A minibinder against a spirochaete pyrophosphokinase, swap by swap

The starting design was an 81-residue helical minibinder, modelled against the helix and neighbouring strands on one side of its target, 2-amino-4-hydroxy-6-hydroxymethyldihydropteridine pyrophosphokinase from Spirochaetota. Every structure here was computed, and every judgement of binding was drawn from those models rather than from measurement.

Target sequence: MENIAYFSLGSNIEPSLQYLKDGLHELSKKFTCQSISSVYKTQPVGDTDQPFFLNICAKYTTSMNDPFEVLAIINEIETKLGRIRNPLRTKGPRVIDIDILLFNTMDIKTDRLIIPHSSMFERNFVLIPLLDILDEEKKNDYKILECIARNPQLIVEKLEKIRFDR

Starting binder sequence: MRELTPDEKLLIAIVNGEMATGKKEKLEEVLELAKKASKEIRDSLIKAIKGNIQLYDFLGGDYEDIKEAHEKFLEEVKKLN

In silico complex, binder last:
Amino acid sequence: MENIAYFSLGSNIEPSLQYLKDGLHELSKKFTCQSISSVYKTQPVGDTDQPFFLNICAKYTTSMNDPFEVLAIINEIETKLGRIRNPLRTKGPRVIDIDILLFNTMDIKTDRLIIPHSSMFERNFVLIPLLDILDEEKKNDYKILECIARNPQLIVEKLEKIRFDR
Amino acid sequence: MRELTPDEKLLIAIVNGEMATGKKEKLEEVLELAKKASKEIRDSLIKAIKGNIQLYDFLGGDYEDIKEAHEKFLEEVKKLN
């Protein structure tokens, strides 16, 4: 069975763009990428001393029917990437945040997992990239544009496509 | 035992990411499945290939050869439609 999952990935630890790429690549080992948003430079919430984030949203498909299994994979990826930066792993910093935003049309509200993601509708650094990849029906059903207008207008700046040396 | 249909075999290959590495042997296997599948599932394959191209273009660098393999594969699959 084909299931559709939307993810948000964010990082404010250098090299943050590479951590986003690594996160997407790790997801692609388990799931099939359908589309990705542009990269956005985003103002951190609350703590003005933090660096700006880079944020991206992505749409993947999977044969996994249980979103708790998808959550477990995400947690493993986050741990793996933190461990690679710090091989001692005892107190490695979190280099990437990966959240499940939507899983098909499911509505899940448990202690371990909330889908749609509990905070996504209050976070323009999620919603603005999500607009790049979300179909029109879901945009209307979740009133995404209305949420964006109501939320705090922190900086969310689209970055142009980045070219890398070969 | 129930044998999977051509559509089911192709869909499983798509969602399990069997073509993601761009290895010739895997792409050839998926192409043979696509020849036997319905247009509906071949259209799903085309979407997945385009997603991979977008991903590997974004990843850049060491993934350029994989992106090019998917671009060539996309053209082969389109010929089936």
């Amino acid at each position: 069975m084909e299931n559709i999952a939307y993810f948000s990935l964010g990082s404010n630890i250098e090299p943050s763009l590479q951590y986003l790429k690594d996160g997407l690549h790790e997801l692609s080992k388990k799931f099939t990428c359908q589309s990705i948003s542009s990269v956005y430079k985003t103002q951190p919430v609350g703590d003005t001393d933090q660096p700006f984030f880079l944020n991206i949203c992505a749409k993947y498909t999977t044969s996994m029917n249980d979103p708790f299994e998808v959550l477990a994979i995400i947690n493993e990826i986050e741990t793996k990437l933190g461990r690679i930066r710090n091989p001692l792993r005892t107190k490695g910093p979190r280099v990437i945040d990966i959240d499940i935003l939507l899983f098909n049309t499911m509505d899940i509200k448990t202690d371990r997992l909330i889908i749609p993601h509990s905070s996504m509708f209050e976070r323009n650094f999620v919603l603005i990239p999500l607009l790049d990849i979300l179909d029109e029906e879901k945009k209307n059903d979740y009133k995404i544009l209305e949420c964006i207008a109501r939320n705090p207008q922190l900086i969310v700046e689209k970055l142009e496509k980045i070219r890398f040396d070969r | 035992m129930r044998e999977l249909t051509p559509d089911e075999k192709l869909l499983i290959a798509i969602v399990n990411g069997e073509m993601a590495t761009g290895k010739k042997e895997k792409l050839e296997e998926v192409l043979e499945l696509a020849k036997k599948a319905s247009k509906e599932i071949r259209d799903s394959l085309i979407k997945a290939i385009k997603g991979n191209i977008q991903l590997y273009d974004f990843l850049g660098g060491d993934y350029e050869d994989i992106k090019e393999a998917h671009e060539k594969f996309l053209e082969e699959v389109k010929k089936l439609n």

The binder's third helix made the broadest contact. Its Phe58 lay among target Leu17, Lys21, Leu24, Ile36, Val39 and Ile56, with Leu55 and Leu59 packing alongside. Binder Gln54 hydrogen bonded to the backbone of target Ile36, Asp57 formed a salt bridge with target Lys161, and Tyr63, from the fourth helix, met target His25. The binder's first helix and the loop after it formed a second patch, against target Glu2, Thr32, Thr62 and Ser63. Each new design was made from, and compared with, the best so far, which I call the reference.

The first design carried L59R and was predicted to bind worse. Binder Leu59 had rested against Lys21 and His25 of the target helix, whereas the arginine version could not be placed with confidence. A positive charge beside a target lysine was probably a poor trade for the leucine's nonpolar packing.

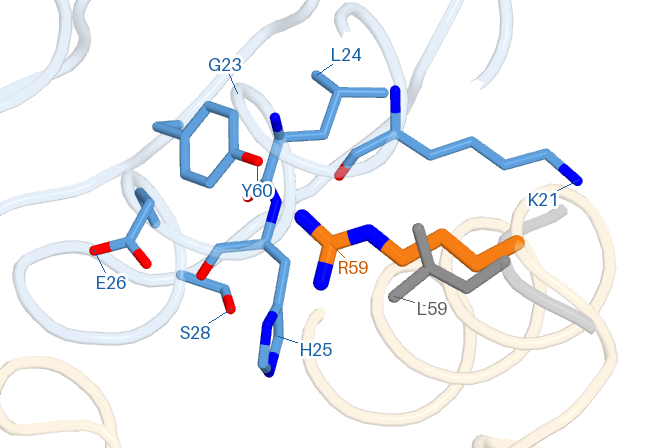
L59R laid onto the earlier pose near target Lys21, Leu24 and His25, with the old side chain gray, the new one orange and target residues blue. These views use one predicted model apiece and draw its polar contacts as dashes; the description keeps to bonds found in a majority of the models.

L55K also ranked lower than the starting design. Binder Leu55 had packed against target Leu24 and Cys33, and with lysine there no reliable pose emerged. The likely difficulty was that these nonpolar neighbours offered nothing to compensate a charged group for losing its water.

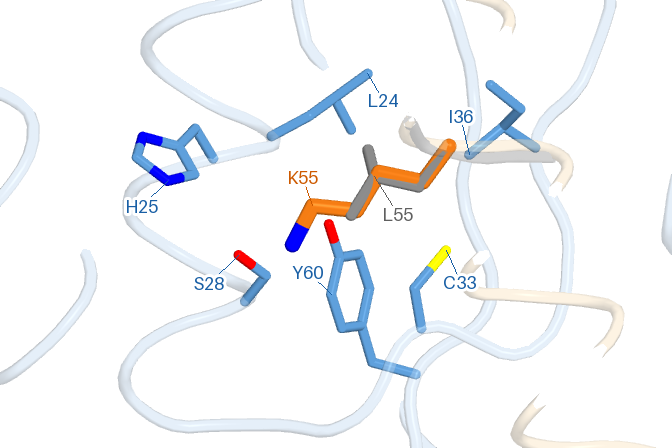
L55K superimposed on the earlier pose, with target Leu24, Cys33 and Ile36.

Pairing L11S with Y63A was expected to reduce affinity. Binder Leu11 had leaned on target Glu2, while Tyr63 had both packed against and hydrogen bonded to target His25. The variant's placement was uncertain. Both swaps shortened a contacting side chain, and I could not tell which mattered more.

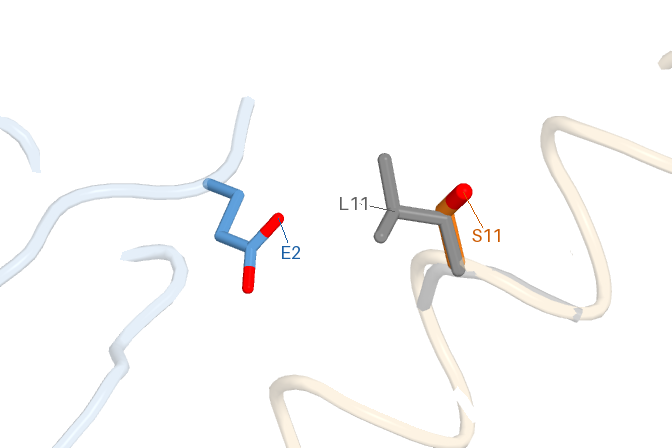
L11S set on the earlier pose beside target Glu2.

M19L, in the loop after the binder's first helix, was predicted to be beneficial. Neither methionine nor leucine made steady contact with the target, although binder Asn16 gained a hydrogen bond to the backbone of target Ser63. Leucine may have settled the loop, but the contacts offered no direct explanation. This design became the reference.

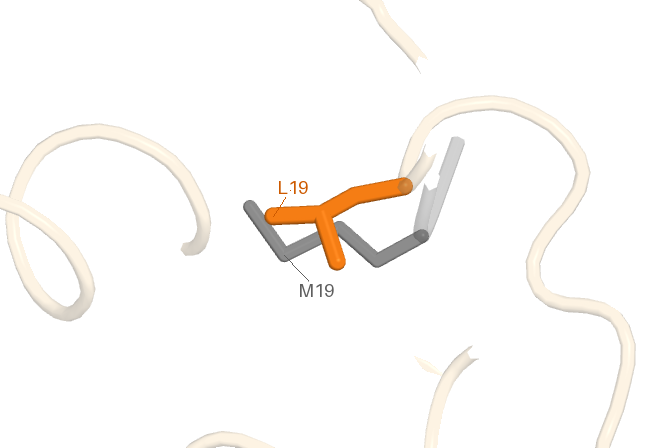
M19L, with no target residue close enough to be drawn.

With N52I and Q54F together on the third helix, the design ranked far lower. Binder Asn52 had only grazed target Cys33, but Gln54 had packed on target Ser35 and Ile36 and hydrogen bonded to the Ile36 backbone. No dependable pose was found afterwards. Phenylalanine cannot make that bond, which made Q54F the natural suspect, though it was not tested alone.

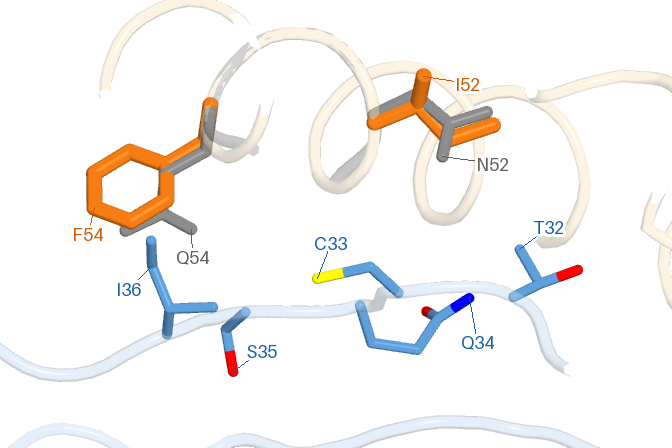
Q54F and N52I overlaid on the earlier pose, along target Thr32 to Ile36.

The combination of G17A and F58Y was predicted to bind much worse. The backbone of binder Gly17 had hydrogen bonded to target Thr32, and Phe58 had occupied the largely hydrophobic patch around target Leu24 and Ile36. The variant had no convincing placement. Alanine restricts a loop more than glycine does, and tyrosine brings a hydroxyl to nonpolar surroundings, so either could have been responsible.

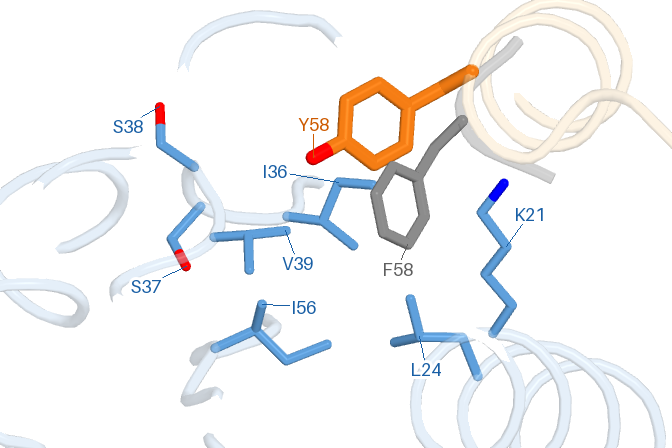
F58Y among target Lys21, Leu24, Ile36, Val39 and Ile56.

I41A was predicted to be neutral. This position on the binder's third helix had no consistent target contact with either side chain. Binder Val15 lost its packing on target Thr61, and Asn16 its bond to the target Ser63 backbone, suggesting that those contacts counted for little. The M19L design remained the reference.

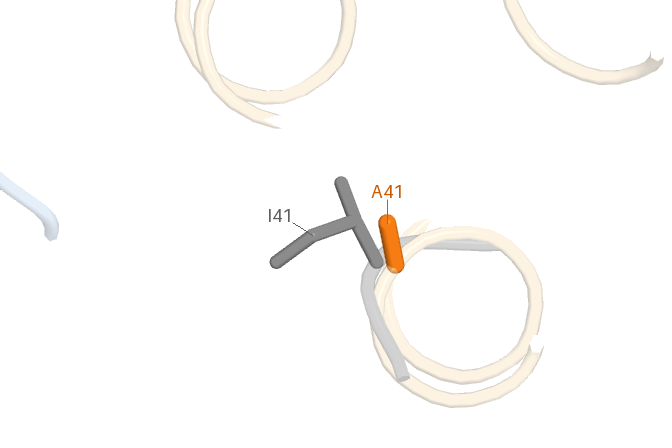
I41A, with no target residue within drawing distance.

A design with L11V and L55Q was expected to reduce affinity sharply. In the reference, binder Leu11 merely brushed target Glu2, whereas Leu55 still packed on target Leu24 and Cys33. The new design could not be positioned reliably. I could not separate the swaps, but glutamine here and lysine earlier were both consistent with position 55 needing a hydrophobic side chain.

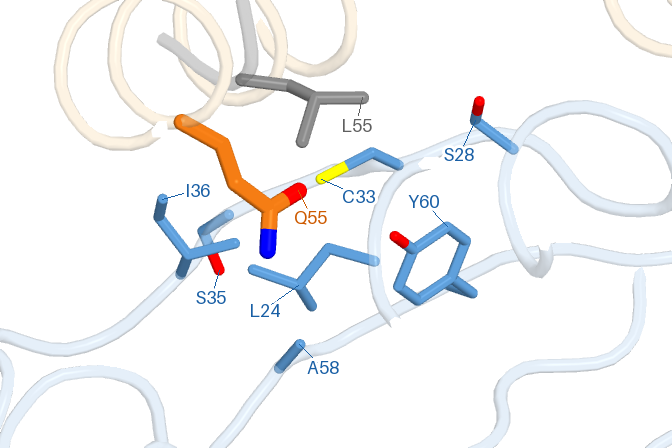
L55Q placed on the earlier pose, near target Leu24, Cys33 and Ile36.

L11Y with I14N, both on the binder's first helix, ranked lower. Leu11's faint contact with target Glu2 disappeared, as did the hydrogen bond from the backbone of Ile14 to target Thr32, and neither new residue engaged the target steadily. Since asparagine has the same backbone groups, the lost bond suggested that the helix sat differently, through one swap or both.

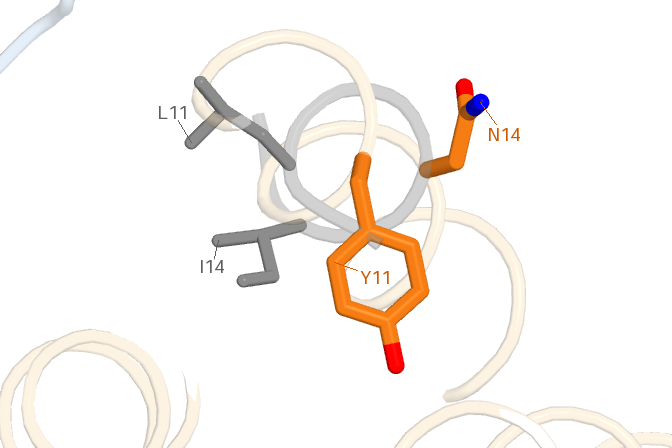
L11Y and I14N, with the old binder laid onto the new pose and no target residue near enough to show.

K47E combined with F58Y ranked about level with the reference. Binder Lys47 had scarcely reached target Gln34, and the glutamate found no steady partner. The pose shifted, and Tyr58 kept only target Ile36 from the phenylalanine's patch while picking up target Phe164. Binder Leu55 also reached Phe164, Thr21 packed on target Lys29, and Asn52 hydrogen bonded to target Arg166. In exchange, binder Val15 left target Glu2 and Thr61, and Gln54 lost its bond to the target Ile36 backbone. Tyrosine could therefore be accommodated, at least with Glu47 and in another pose, so the earlier drop with G17A could not simply be blamed on it. The reference stayed as it was.

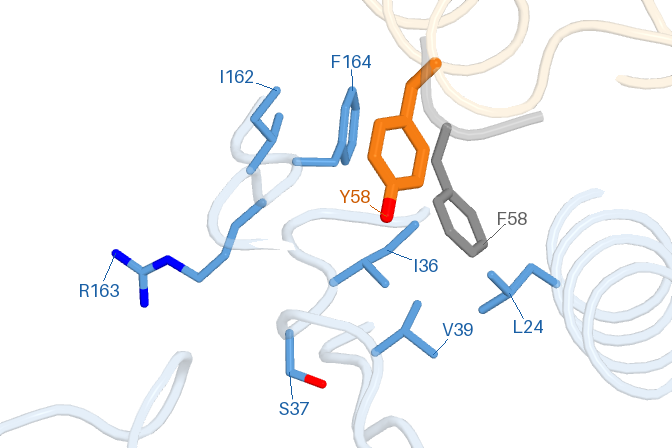
F58Y with target Leu24, Ile36, Val39 and Phe164.

Together, A20N and S44M were expected to enhance affinity greatly. Ala20, in the binder's loop, had made only glancing contact with target Ser28, but the asparagine hydrogen bonded to the backbones of target Ser28 and Phe31. On the third helix, Ser44 had had no steady partner, and the longer methionine packed on target Glu2. The backbone of binder Phe58 also bonded to target Lys21, as it had at the start, while the Val15 contact with target Thr61 and the Asn16 bond to the target Ser63 backbone were lost. An amide suits exposed backbone at the end of a helix, and methionine can lie along a glutamate's aliphatic stem, so both swaps plausibly helped, in unknown shares. This became the new reference.

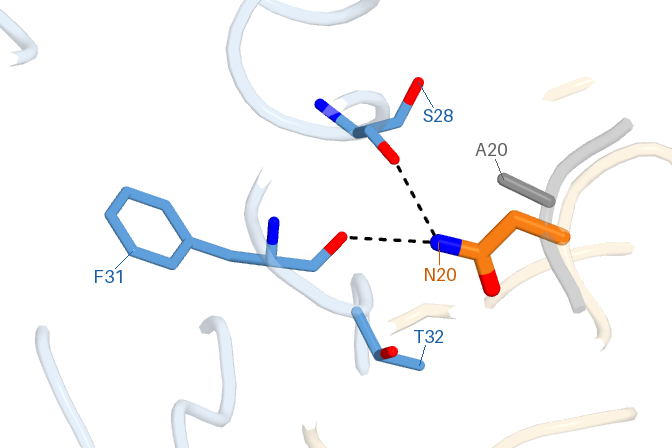
A20N beside target Ser28, Phe31 and Thr32.

The design adding V30I and H70F was predicted to bind better. These positions, on the binder's second and fourth helices, had no steady target contact before or after. Binder Asn20 gained a hydrogen bond to target Thr32, while Gly17 lost its own, and the salt bridge from binder Asp57 to target Lys161 disappeared. The more hydrophobic side chains may have improved the binder's internal packing, but the contacts did not clearly account for the gain. Both swaps were carried into the reference.

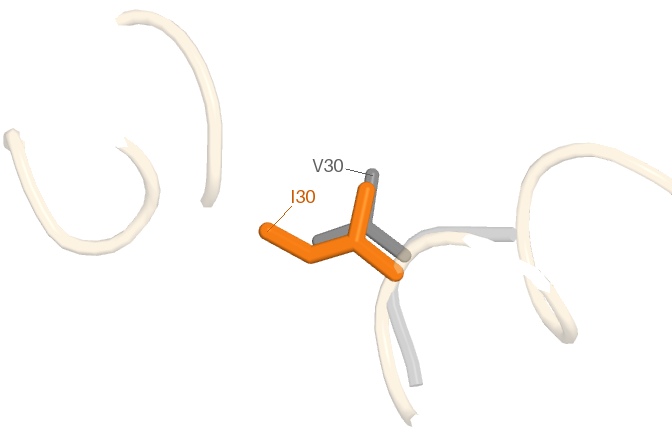
V30I, with no target residue close enough to appear.

Introducing K23D and D43N left predicted affinity essentially unchanged. Neither the binder's loop position 23 nor position 43 on its third helix engaged the target with the old or new residue, which probably explained why the altered charges were tolerated. The bond from the backbone of binder Phe58 to target Lys21 dropped out without evident cost. The swaps were not kept.

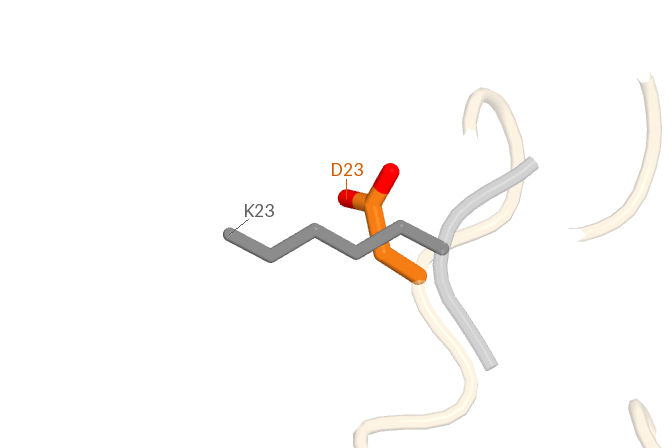
K23D, with no target residue in drawing range.

P6E, near the start of the binder's first helix, was predicted to be deleterious. Neither residue touched the target consistently, yet contacts further along the helix rearranged. The backbone bond to target Thr32 passed from binder Ile14 to Val15, Val15 left target Glu2 and Ser63, and binder Asn16 packed on target Glu2 and Thr62. Proline may have helped to set the position of this helix, and the reference retained it.

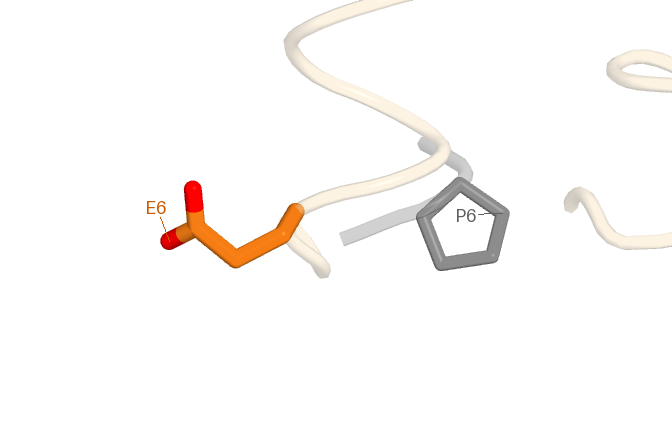
P6E, with the old binder superimposed on the new pose and no target residue near enough to draw.

D43N on its own ranked about the same as the reference and was not adopted. Binder position 43 again had no steady target contact as aspartate or asparagine, in keeping with a site where the charge mattered little.

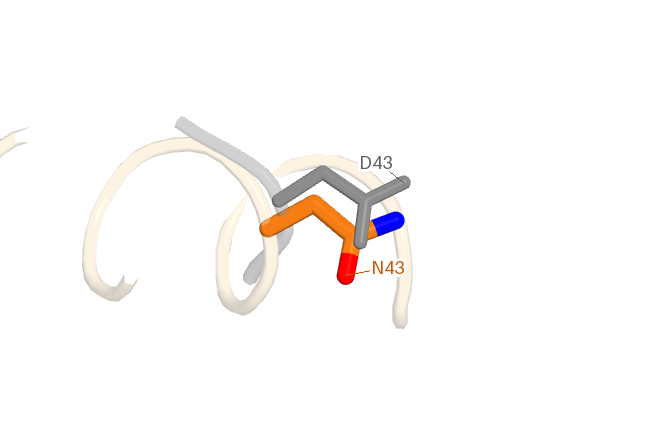
D43N, with no target residue close enough to show.

The best design overall thus carried M19L, A20N, V30I, S44M and H70F. It was predicted to bind far better than the starting design, and its interface was modelled with confidence.

Final binder sequence: MRELTPDEKLLIAIVNGELNTGKKEKLEEILELAKKASKEIRDMLIKAIKGNIQLYDFLGGDYEDIKEAFEKFLEEVKKLN

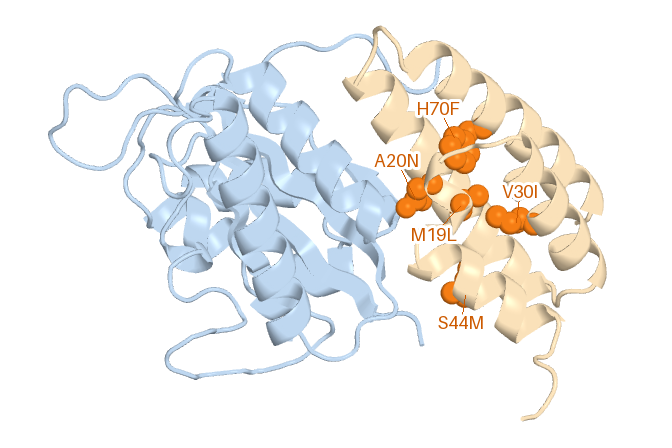
The whole final complex, with the target pale blue, the binder pale orange and side chains that differ from the start as orange spheres.

For this target, the predictions favored a nonpolar centre on the binder's third helix, with Phe58 against the patch around target Leu24 and Ile36, Leu55 on target Leu24 and Cys33, and Leu59 on target Lys21 and His25. Around it, the best model kept hydrogen-bonding side chains: binder Gln54 for the target Ile36 backbone, Tyr63 for target His25 and Asn16 for target Ser63. The largest predicted gain paired a small amide at binder position 20, facing the backbone of target Ser28 and Phe31, with a long nonpolar side chain at 44, facing target Glu2. Away from the interface, Leu19 and the pair Ile30 and Phe70 were favored, while the salt bridge to target Lys161 appeared dispensable.

The clearest thing to avoid, by these predictions, was a positive charge at binder position 55 or 59. They also argued against disturbing the first helix, where Pro6 seemed to help keep Ile14 and Val15 against target Thr32, Glu2 and Ser63. Glutamine at binder position 55, phenylalanine at 54, and alanine at 17 or 63 each appeared only in lower-ranking pairs, so they warranted caution, and tyrosine at 58 brought no predicted advantage in either design that carried it.